# Tuning an antibody against a nucleotidyltransferase domain

The target is a polymerase beta nucleotidyltransferase domain-containing protein, possibly just one domain of it. The binder is an antibody Fv.

Target sequence: MEMIKNREFDEILSDFAKNENAKIFIFGSRARGDNYPASDIDIGILFEPGSADARFKISLIKEKFENSNIPQKVDVVNLNEVSENFKSEIMRDAVPWKG

Starting design: VH: EVQLQQSGPELVKPGASVKMSCKASGYTFTNANMHWVKQKPGQGLEWIGYIIPYYGDTKYNEKFKGKATLTSDKSSSTAYMELSSLTSEDSAVYYCARGKRMGYWGQGTLVTVSA VL: DIVMTQSPATLSVTPGDRVSLSCRASQSIGNTLHWYRQKSHESPRLLIKYASELVSGIPSRFSGSGSGSDFTLSINSVEPEDVGVYYCQNHNYDSSTFGSGTKLEIK

Here is the predicted structure of the unmutated complex.
């Protein structure tokens, strides 16, 4: 599968992974490999129990992506807050992100 | 809350250089790229380039390679642009703007090149 | 290089009119198109991001549509404060391109 090759993308996710008790996944068309170059980037975050301020942390990482050189829209989903059906759909094709 | 404060207007002679500043506040300076945009009087917007303050890396519109030099100072949260070998074609307002979607813009720096 | 073509160059309207501004990219850019308004003697202001997402604080009379290479900014009931020049913009990893602008004015 074609992975996103961009230093700013990796830095934003690496910094998040260092500071947060959470697992990061790529999902959607890019995880399936049926994306176009301009397709959105779909990121799922699964926070560990006891994590605080998840909504704020999601908002902050979205802002970092918007202020980077990444042209695509980056959608960040809190996997702890979605319906079980939606989570199951996401996780069928999701690929763990490794820094 | 995010603010980009640009340096004041410049009146300069042809052949000289000018260096202008864009001081950022209200966010972590290294978390966002800084773009520069030219606008001649009565004309449209022309992208010059950007700098990644975290790394110091830059990208330029080919039209501005050799004309513009972008730098930044992390300790003062300030981005700079230097224009060299000025001609009357460089007379314009120059904006800094935060991020590729340019949600925040400085007030602009007027550069007038006059003999 | 991607060329962004805007039309019309000037649009003269009456308050209350519904207007549409066109932006065409020279190649497919997905949804990586953003719209700005620049009022006289002011910096540009971001209105719409990713072709159709209204920016917080922008009045709901503004909307954006399109994907690929053809995009539209719509104002469903123009107000006097909407006068200015409207720019579309595309960016990629290495560059950014603005359209030539559409000047919106009141008759």
């Amino acid at each position: 599968m074609e992975m996103i090759k961009n230093r700013e993308f990796d830095e934003i996710l690496s910094d998040f992974a260092k500071n947060e008790n959470a697992k990061i996944f790529i999902f959607g068309s890019r995880a399936r490999g049926d994306n176009y170059p301009a397709s959105d980037i779909d990121i799922g975050i699964l926070f560990e129990p006891g994590s605080a301020d998840a909504r704020f942390k999601i908002s902050l990482i979205k802002e970092k992506f918007e202020n980077s050189n990444i042209p695509q829209k980056v959608d960040v989903v809190n996997l702890n807050e979605v319906s079980e059906n939606f989570k199951s759909e996401i996780m069928r094709d999701a690929v763990p992100w490794k820094g | 809350e995010v603010q980009l404060q640009q340096s004041g207007p410049e009146l300069v002679k042809p052949g000289a250089s000018v260096k202008m500043s864009c001081k950022a506040s209200g966010y972590t300076f290294t978390n966002a790229n800084m773009h520069w945009v030219k606008q001649k009087p009565g004309q449209g917007l022309e992208w010059i380039g950007y700098i990644i303050p975290y790394y110091g890396d830059t990208k330029y519109n080919e039209k501005f390679k050799g004309k513009a030099t972008l730098t930044s100072d992390k300790s003062s949260s300030t981005a700079y642009m230097e224009l060299s070998s000025l001609t009357s074609e460089d007379s314009a307002v120059y904006y800094c703007a935060r991020g590729k979607r340019m949600g925040y813009w400085g007030q602009g720096t007027l550069v007038t090149v006059s003999a | 290089d991607i060329v962004m073509t805007q039309s019309p160059a000037t649009l003269s309207v009456t308050p209350g009119d519904r207007v549409s501004l066109s932006c065409r990219a020279s190649q497919s850019i997905g949804n990586t198109l953003h719209w700005y308004r620049q009022k006289s003697h002011e910096s540009p202001r971001l209105l719409i991001k990713y072709a159709s997402e209204l920016v917080s604080g922008i009045p709901s009379r503004f909307s954006g549509s399109g994907s690929g290479s053809d995009f539209t900014l719509s104002i469903n009931s123009v107000e006097p404060e909407d006068v200015g020049v409207y720019y579309c913009q595309n960016h990629n990893y290495d560059s950014s391109t603005f359209g030539s602008g559409t000047k919106l004015e009141i008759k």

The site combines helical stretches, Arg7 to Asp15 and Leu60 to Asn67, with loop residues Asn6, Ala38, Asp40 and Ser68 to Lys73. It is rich in acidic side chains.

Antibody residues carry H: for the heavy chain or L: for the light chain, numbered sequentially along each. Residues without a prefix belong to the target. All structures and outcomes here are computed from models of the complex, and none is measured.

## Trial 1: L:Y93N

This swap in CDR-L3 is predicted to weaken binding. L:Tyr93 lies against Asn6 and the loop from Asn69 to Gln72, hydrogen bonding to Gln72. Asparagine keeps only the Pro71 contact and hydrogen bonds to Asn6, while Asn69 trades its bond with H:Tyr50 for one with H:His35. The polar amide may be a poor fit beside proline, or the rearrangement may be costly. Tyrosine stays.

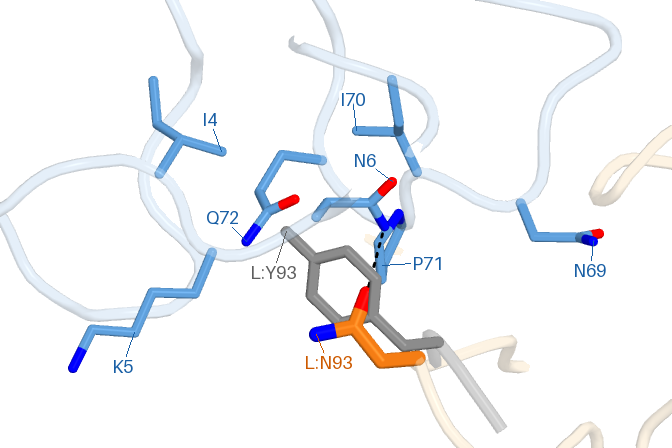
L:Y93N near Asn6 and Asn69 to Gln72, with the old side chain gray, the new one orange and target residues blue. Each close-up shows one of several predicted models, with close polar atoms joined by dashes; the description keeps to bonds found in a majority of the models.

## Trial 2: L:E53Q

Predicted binding is essentially unchanged by this CDR-L2 swap, so it is not kept. L:Glu53 rests against Lys73 and forms a salt bridge with it, whereas neutral glutamine only grazes the lysine. That charge pair apparently contributes little, as is common where water can compete.

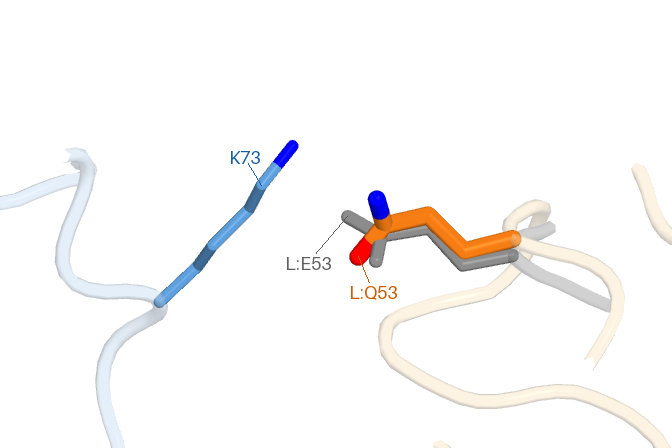
L:E53Q beside Lys73.

## Trial 3: H:R101Y and L:Y93F

Together, these swaps in CDR-H3 and CDR-L3 are far inferior by the score. In the starting design, H:Arg101 forms a salt bridge with Glu66, and L:Tyr93 hydrogen bonds to Gln72. The swaps remove the arginine's charge and the tyrosine's hydroxyl, but the model cannot place the antibody reliably, so there are no new contacts to read. Neither swap can be blamed individually, and both are dropped.

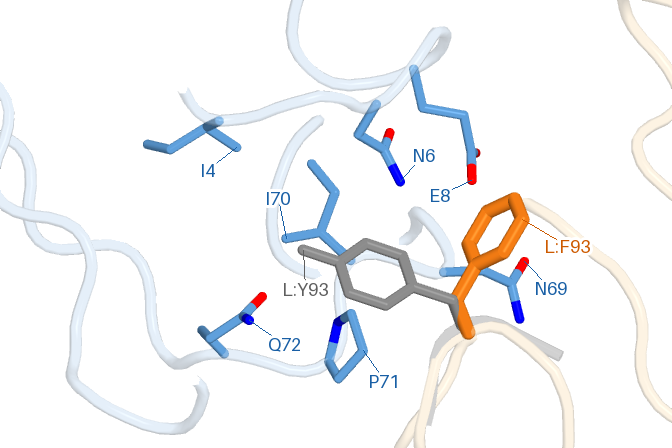
L:Y93F near Asn6, Glu8 and Asn69 to Gln72.

## Trial 4: H:R101E

Reversing the charge at this CDR-H3 position is computed to be strongly unfavorable. The arginine pairs with Glu66, while the glutamate variant yields no trustworthy binding arrangement. Repulsion between the two acids is a plausible cause. The starting design remains the best design so far.

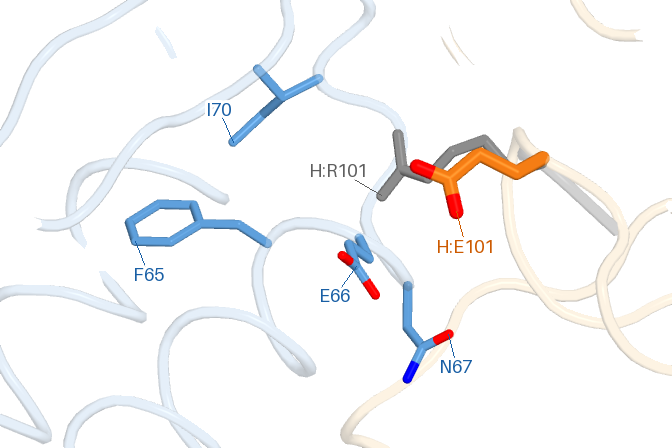
H:R101E with Phe65, Glu66, Asn67 and Ile70.

## Trial 5: H:Y50H and L:Y50G

Changing these tyrosines in CDR-H2 and CDR-L2 is predicted to weaken binding sharply. H:Tyr50 touches and hydrogen bonds to Asn69, and L:Tyr50 leans on Lys73. Histidine has a shorter reach, and glycine has no side chain, so support may be lost on both sides of the target loop. The modelled complex is too uncertain to say which matters more, and both tyrosines stay.

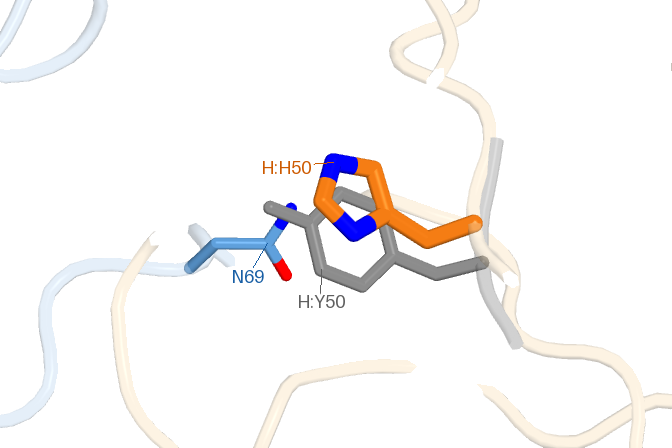
H:Y50H next to Asn69.

## Trial 6: H:Y55K

This CDR-H2 swap comes out about level by the score and is set aside. H:Tyr55 lies across Arg7 and Glu11, hydrogen bonding to the latter. Lysine forms a salt bridge with Glu11 but brings its positive charge close to Arg7, so attraction and repulsion may cancel. Elsewhere, Glu66 loses its salt bridge with L:Lys49 and gains a hydrogen bond with L:Tyr50.

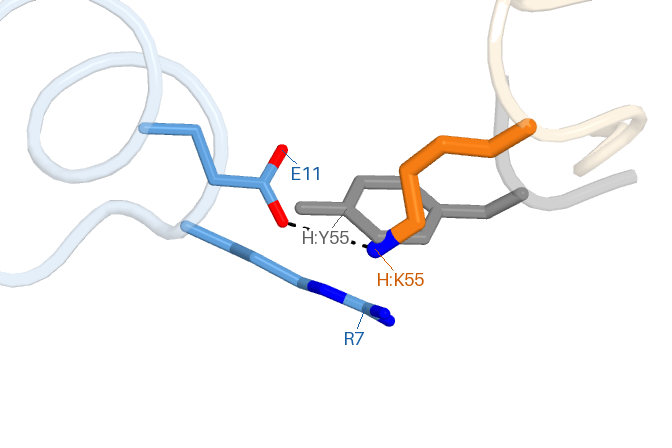
H:Y55K with Arg7 and Glu11.

## Trial 7: L:T32I

Isoleucine at this CDR-L1 position is predicted to strengthen binding. L:Thr32 touches only Pro71, but the larger, nonpolar side chain also reaches Ala38 and Gln72. L:Tyr50 gains hydrogen bonds to the backbone of Pro71 and Gln72, and H:Arg98 settles against Asn67. Fuller packing around the alanine and proline probably helps seat the loop. This becomes the best design so far.

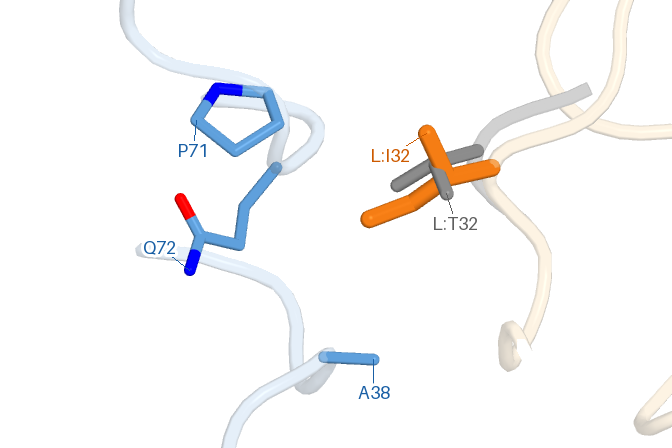
L:T32I among Ala38, Pro71 and Gln72.

## Trial 8: L:N31S

The neighboring CDR-L1 swap is inferior by the score. L:Asn31 hydrogen bonds to Asp40, while serine makes no lasting contact with the target. L:Ile32 also loses its touch on Gln72. Serine seems too short to reach the acid, and that bond may help position the isoleucine. Asparagine is retained.

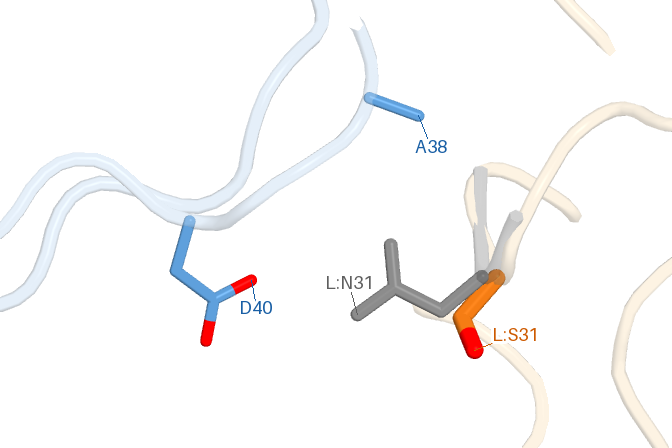
L:N31S near Ala38 and Asp40.

## Trial 9: H:Y54R

This CDR-H2 swap is computed to be favorable and is carried forward. In the best design so far, H:Tyr54 touches and hydrogen bonds to Glu11. Arginine forms salt bridges with both Glu11 and Asp15, which lie about one helical turn apart. Its long, positive side chain appears well matched to this pair of acids.

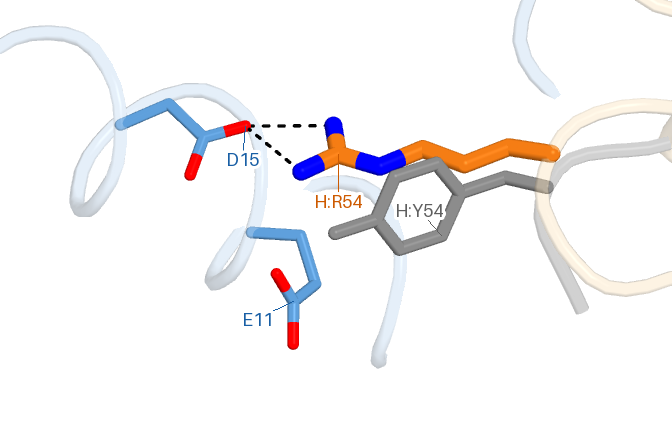
H:Y54R facing Glu11 and Asp15.

## Trial 10: H:R101V and L:Y50F

The pair, in CDR-H3 and CDR-L2, is superior by the score, and both swaps join the best design so far. Going into this trial, H:Arg101 rests on Glu66 and hydrogen bonds to its backbone, with no salt bridge. Valine keeps just the packing. L:Phe50 stays against Gln72 and Lys73 but lacks the tyrosine's hydrogen bonds to the target backbone. Meanwhile, L:Lys49 gains packing on Glu66, and L:Tyr93 withdraws from Asn6, Asn69 and Ile70.

These contacts do not readily explain the gain, and neither swap can claim it alone. Still, a positive charge at H:101 is evidently dispensable in this setting.

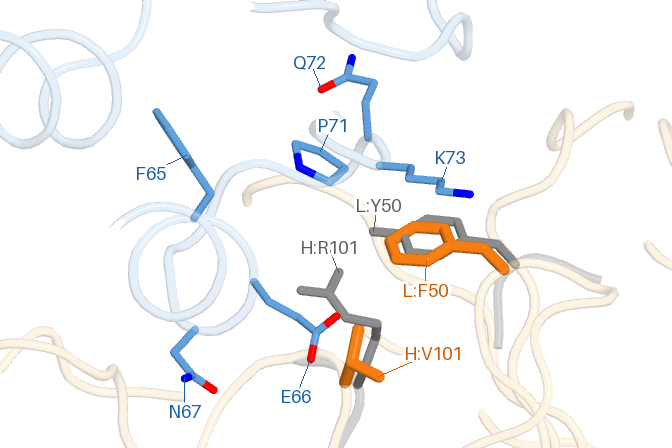
H:R101V and L:Y50F with Glu66 and Pro71 to Lys73.

## Trial 11: H:N33G

Glycine at this CDR-H1 position is predicted to weaken binding greatly. H:Asn33 hydrogen bonds to Glu8, touches Ser68 and makes a backbone-to-backbone bond with Asn67. Only the backbone bond survives. H:Asn31 also slips off Lys64, and new hydrogen bonds from H:His35 to Asn69 and H:Arg98 to Asn67 do not compensate. The asparagine likely ties two parts of the site together, and glycine may also loosen the CDR. The swap is discarded.

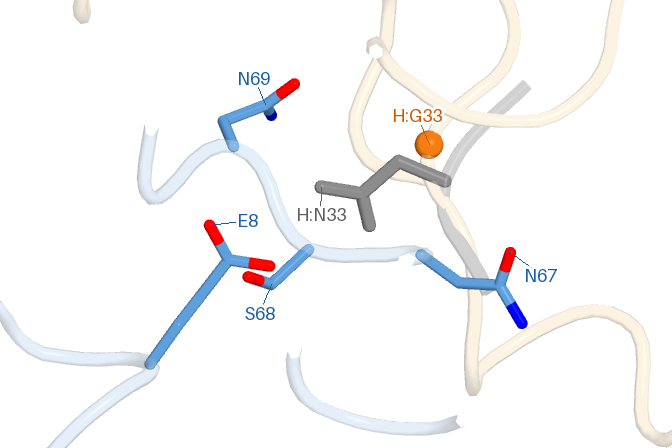
H:N33G with Glu8, Asn67, Ser68 and Asn69.

## Trial 12: H:R98H

This CDR-H3 swap is computed to be unfavorable. H:Arg98 forms a salt bridge with Glu63 and lies against Asn67. Histidine, shorter and mostly neutral, loses the bridge and scarcely meets Asn67. H:Val101 also leaves Glu66, though L:Tyr93 recovers some loop contacts. Both reach and charge seem to matter here, so arginine stays.

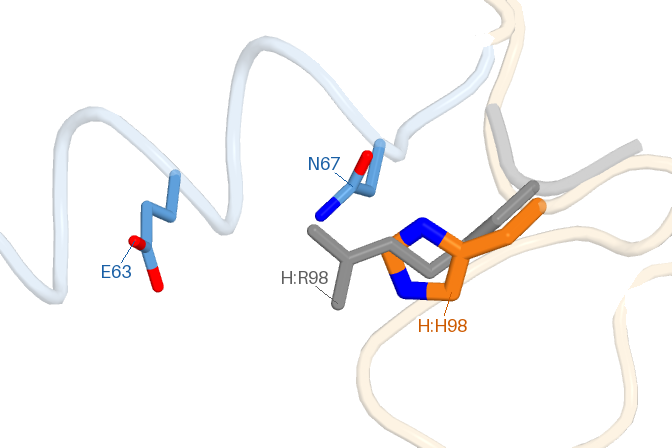
H:R98H near Glu63 and Asn67.

## Trial 13: L:Y93A

Alanine at this CDR-L3 position makes little difference to predicted binding and is not adopted. By now L:Tyr93 touches only Pro71, and a methyl group preserves that contact. The ring looks unnecessary in this design. Asparagine was unfavorable in trial 1, but there it replaced a tyrosine with broader contacts.

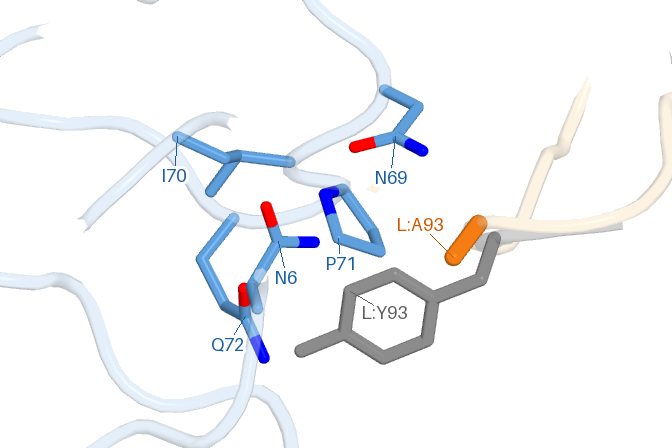
L:Y93A near Asn6 and Asn69 to Gln72.

## Trial 14: H:Y55D and L:F50R

Introducing these charges in CDR-H2 and CDR-L2 gives a design that is inferior by the score. H:Asp55 replaces the tyrosine's packing and hydrogen bond with a salt bridge to Arg7, but it sits close to the like-charged Glu11. L:Arg50 pairs with Glu66 and still touches Lys73, while losing the phenylalanine's contact with Gln72. H:Arg54 loses its bridge to Glu11, and H:Arg98 and H:Val101 lose packing. The new charge pairs may cost more than they add, though the two effects cannot be separated. Neither swap is kept.

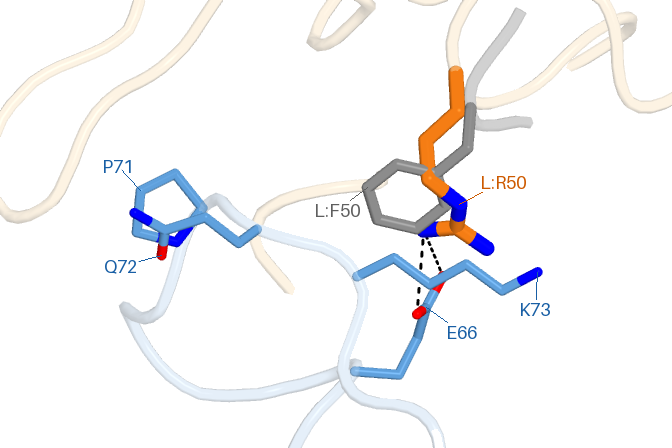
L:F50R with Glu66, Pro71, Gln72 and Lys73.

## Trial 15: H:Y55F

Removing this CDR-H2 hydroxyl is computed to be roughly neutral. Phenylalanine lies across Arg7 and Glu11 as tyrosine does, without the hydrogen bond to Glu11. That bond appears to add little, and tyrosine remains.

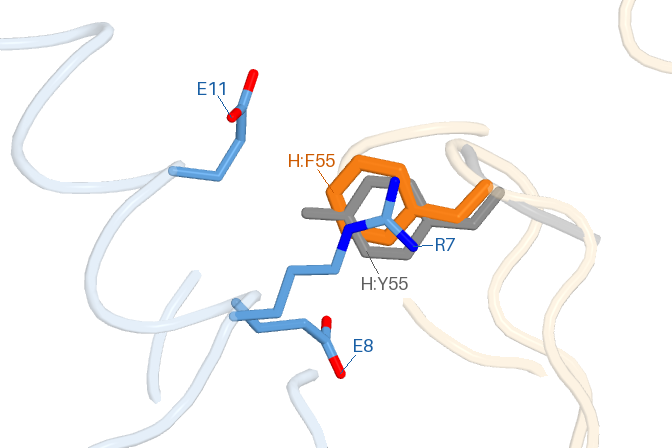
H:Y55F with Arg7, Glu8 and Glu11.

## What this target wants

The overall best design comes from trial 10 and carries L:T32I, H:Y54R, H:R101V and L:Y50F. It is far superior to the start by the score, and its interface is predicted with confidence.

Final design: VH: EVQLQQSGPELVKPGASVKMSCKASGYTFTNANMHWVKQKPGQGLEWIGYIIPRYGDTKYNEKFKGKATLTSDKSSSTAYMELSSLTSEDSAVYYCARGKVMGYWGQGTLVTVSA VL: DIVMTQSPATLSVTPGDRVSLSCRASQSIGNILHWYRQKSHESPRLLIKFASELVSGIPSRFSGSGSGSDFTLSINSVEPEDVGVYYCQNHNYDSSTFGSGTKLEIK

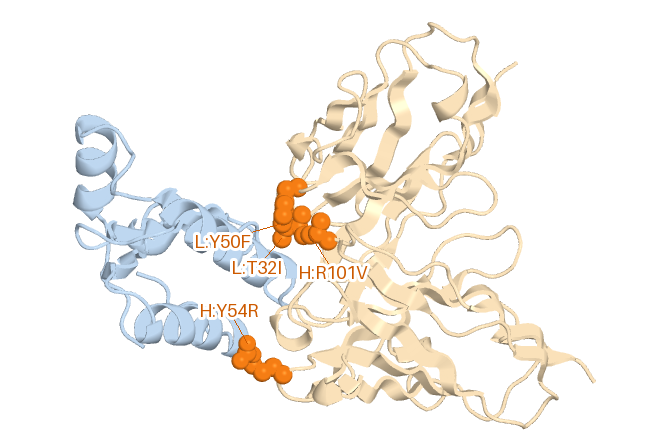
The whole final complex, with the target pale blue, the antibody pale orange and side chains that differ from the start as orange spheres.

The predictions favor long, positive side chains where they reach the helical acids: H:Arg54 for Glu11 and Asp15, and H:Arg98 for Glu63. They favor asparagine at H:33 for Glu8 and at L:31 for Asp40, and a sizable nonpolar residue at L:32 against Ala38 and Pro71. H:Val101 and L:Phe50 are favored as a pair. H:Tyr50 on Asn69, H:Lys100 along the loop backbone and H:Asp57 on Arg7 also hold the modelled interface, though none is tested alone.

There is more freedom at L:53, at H:55 and, in the final design, at L:93. The predictions argue against an acid at H:101, against combining H:Asp55 with L:Arg50, and against shortening H:Asn33, H:Arg98 or L:Asn31.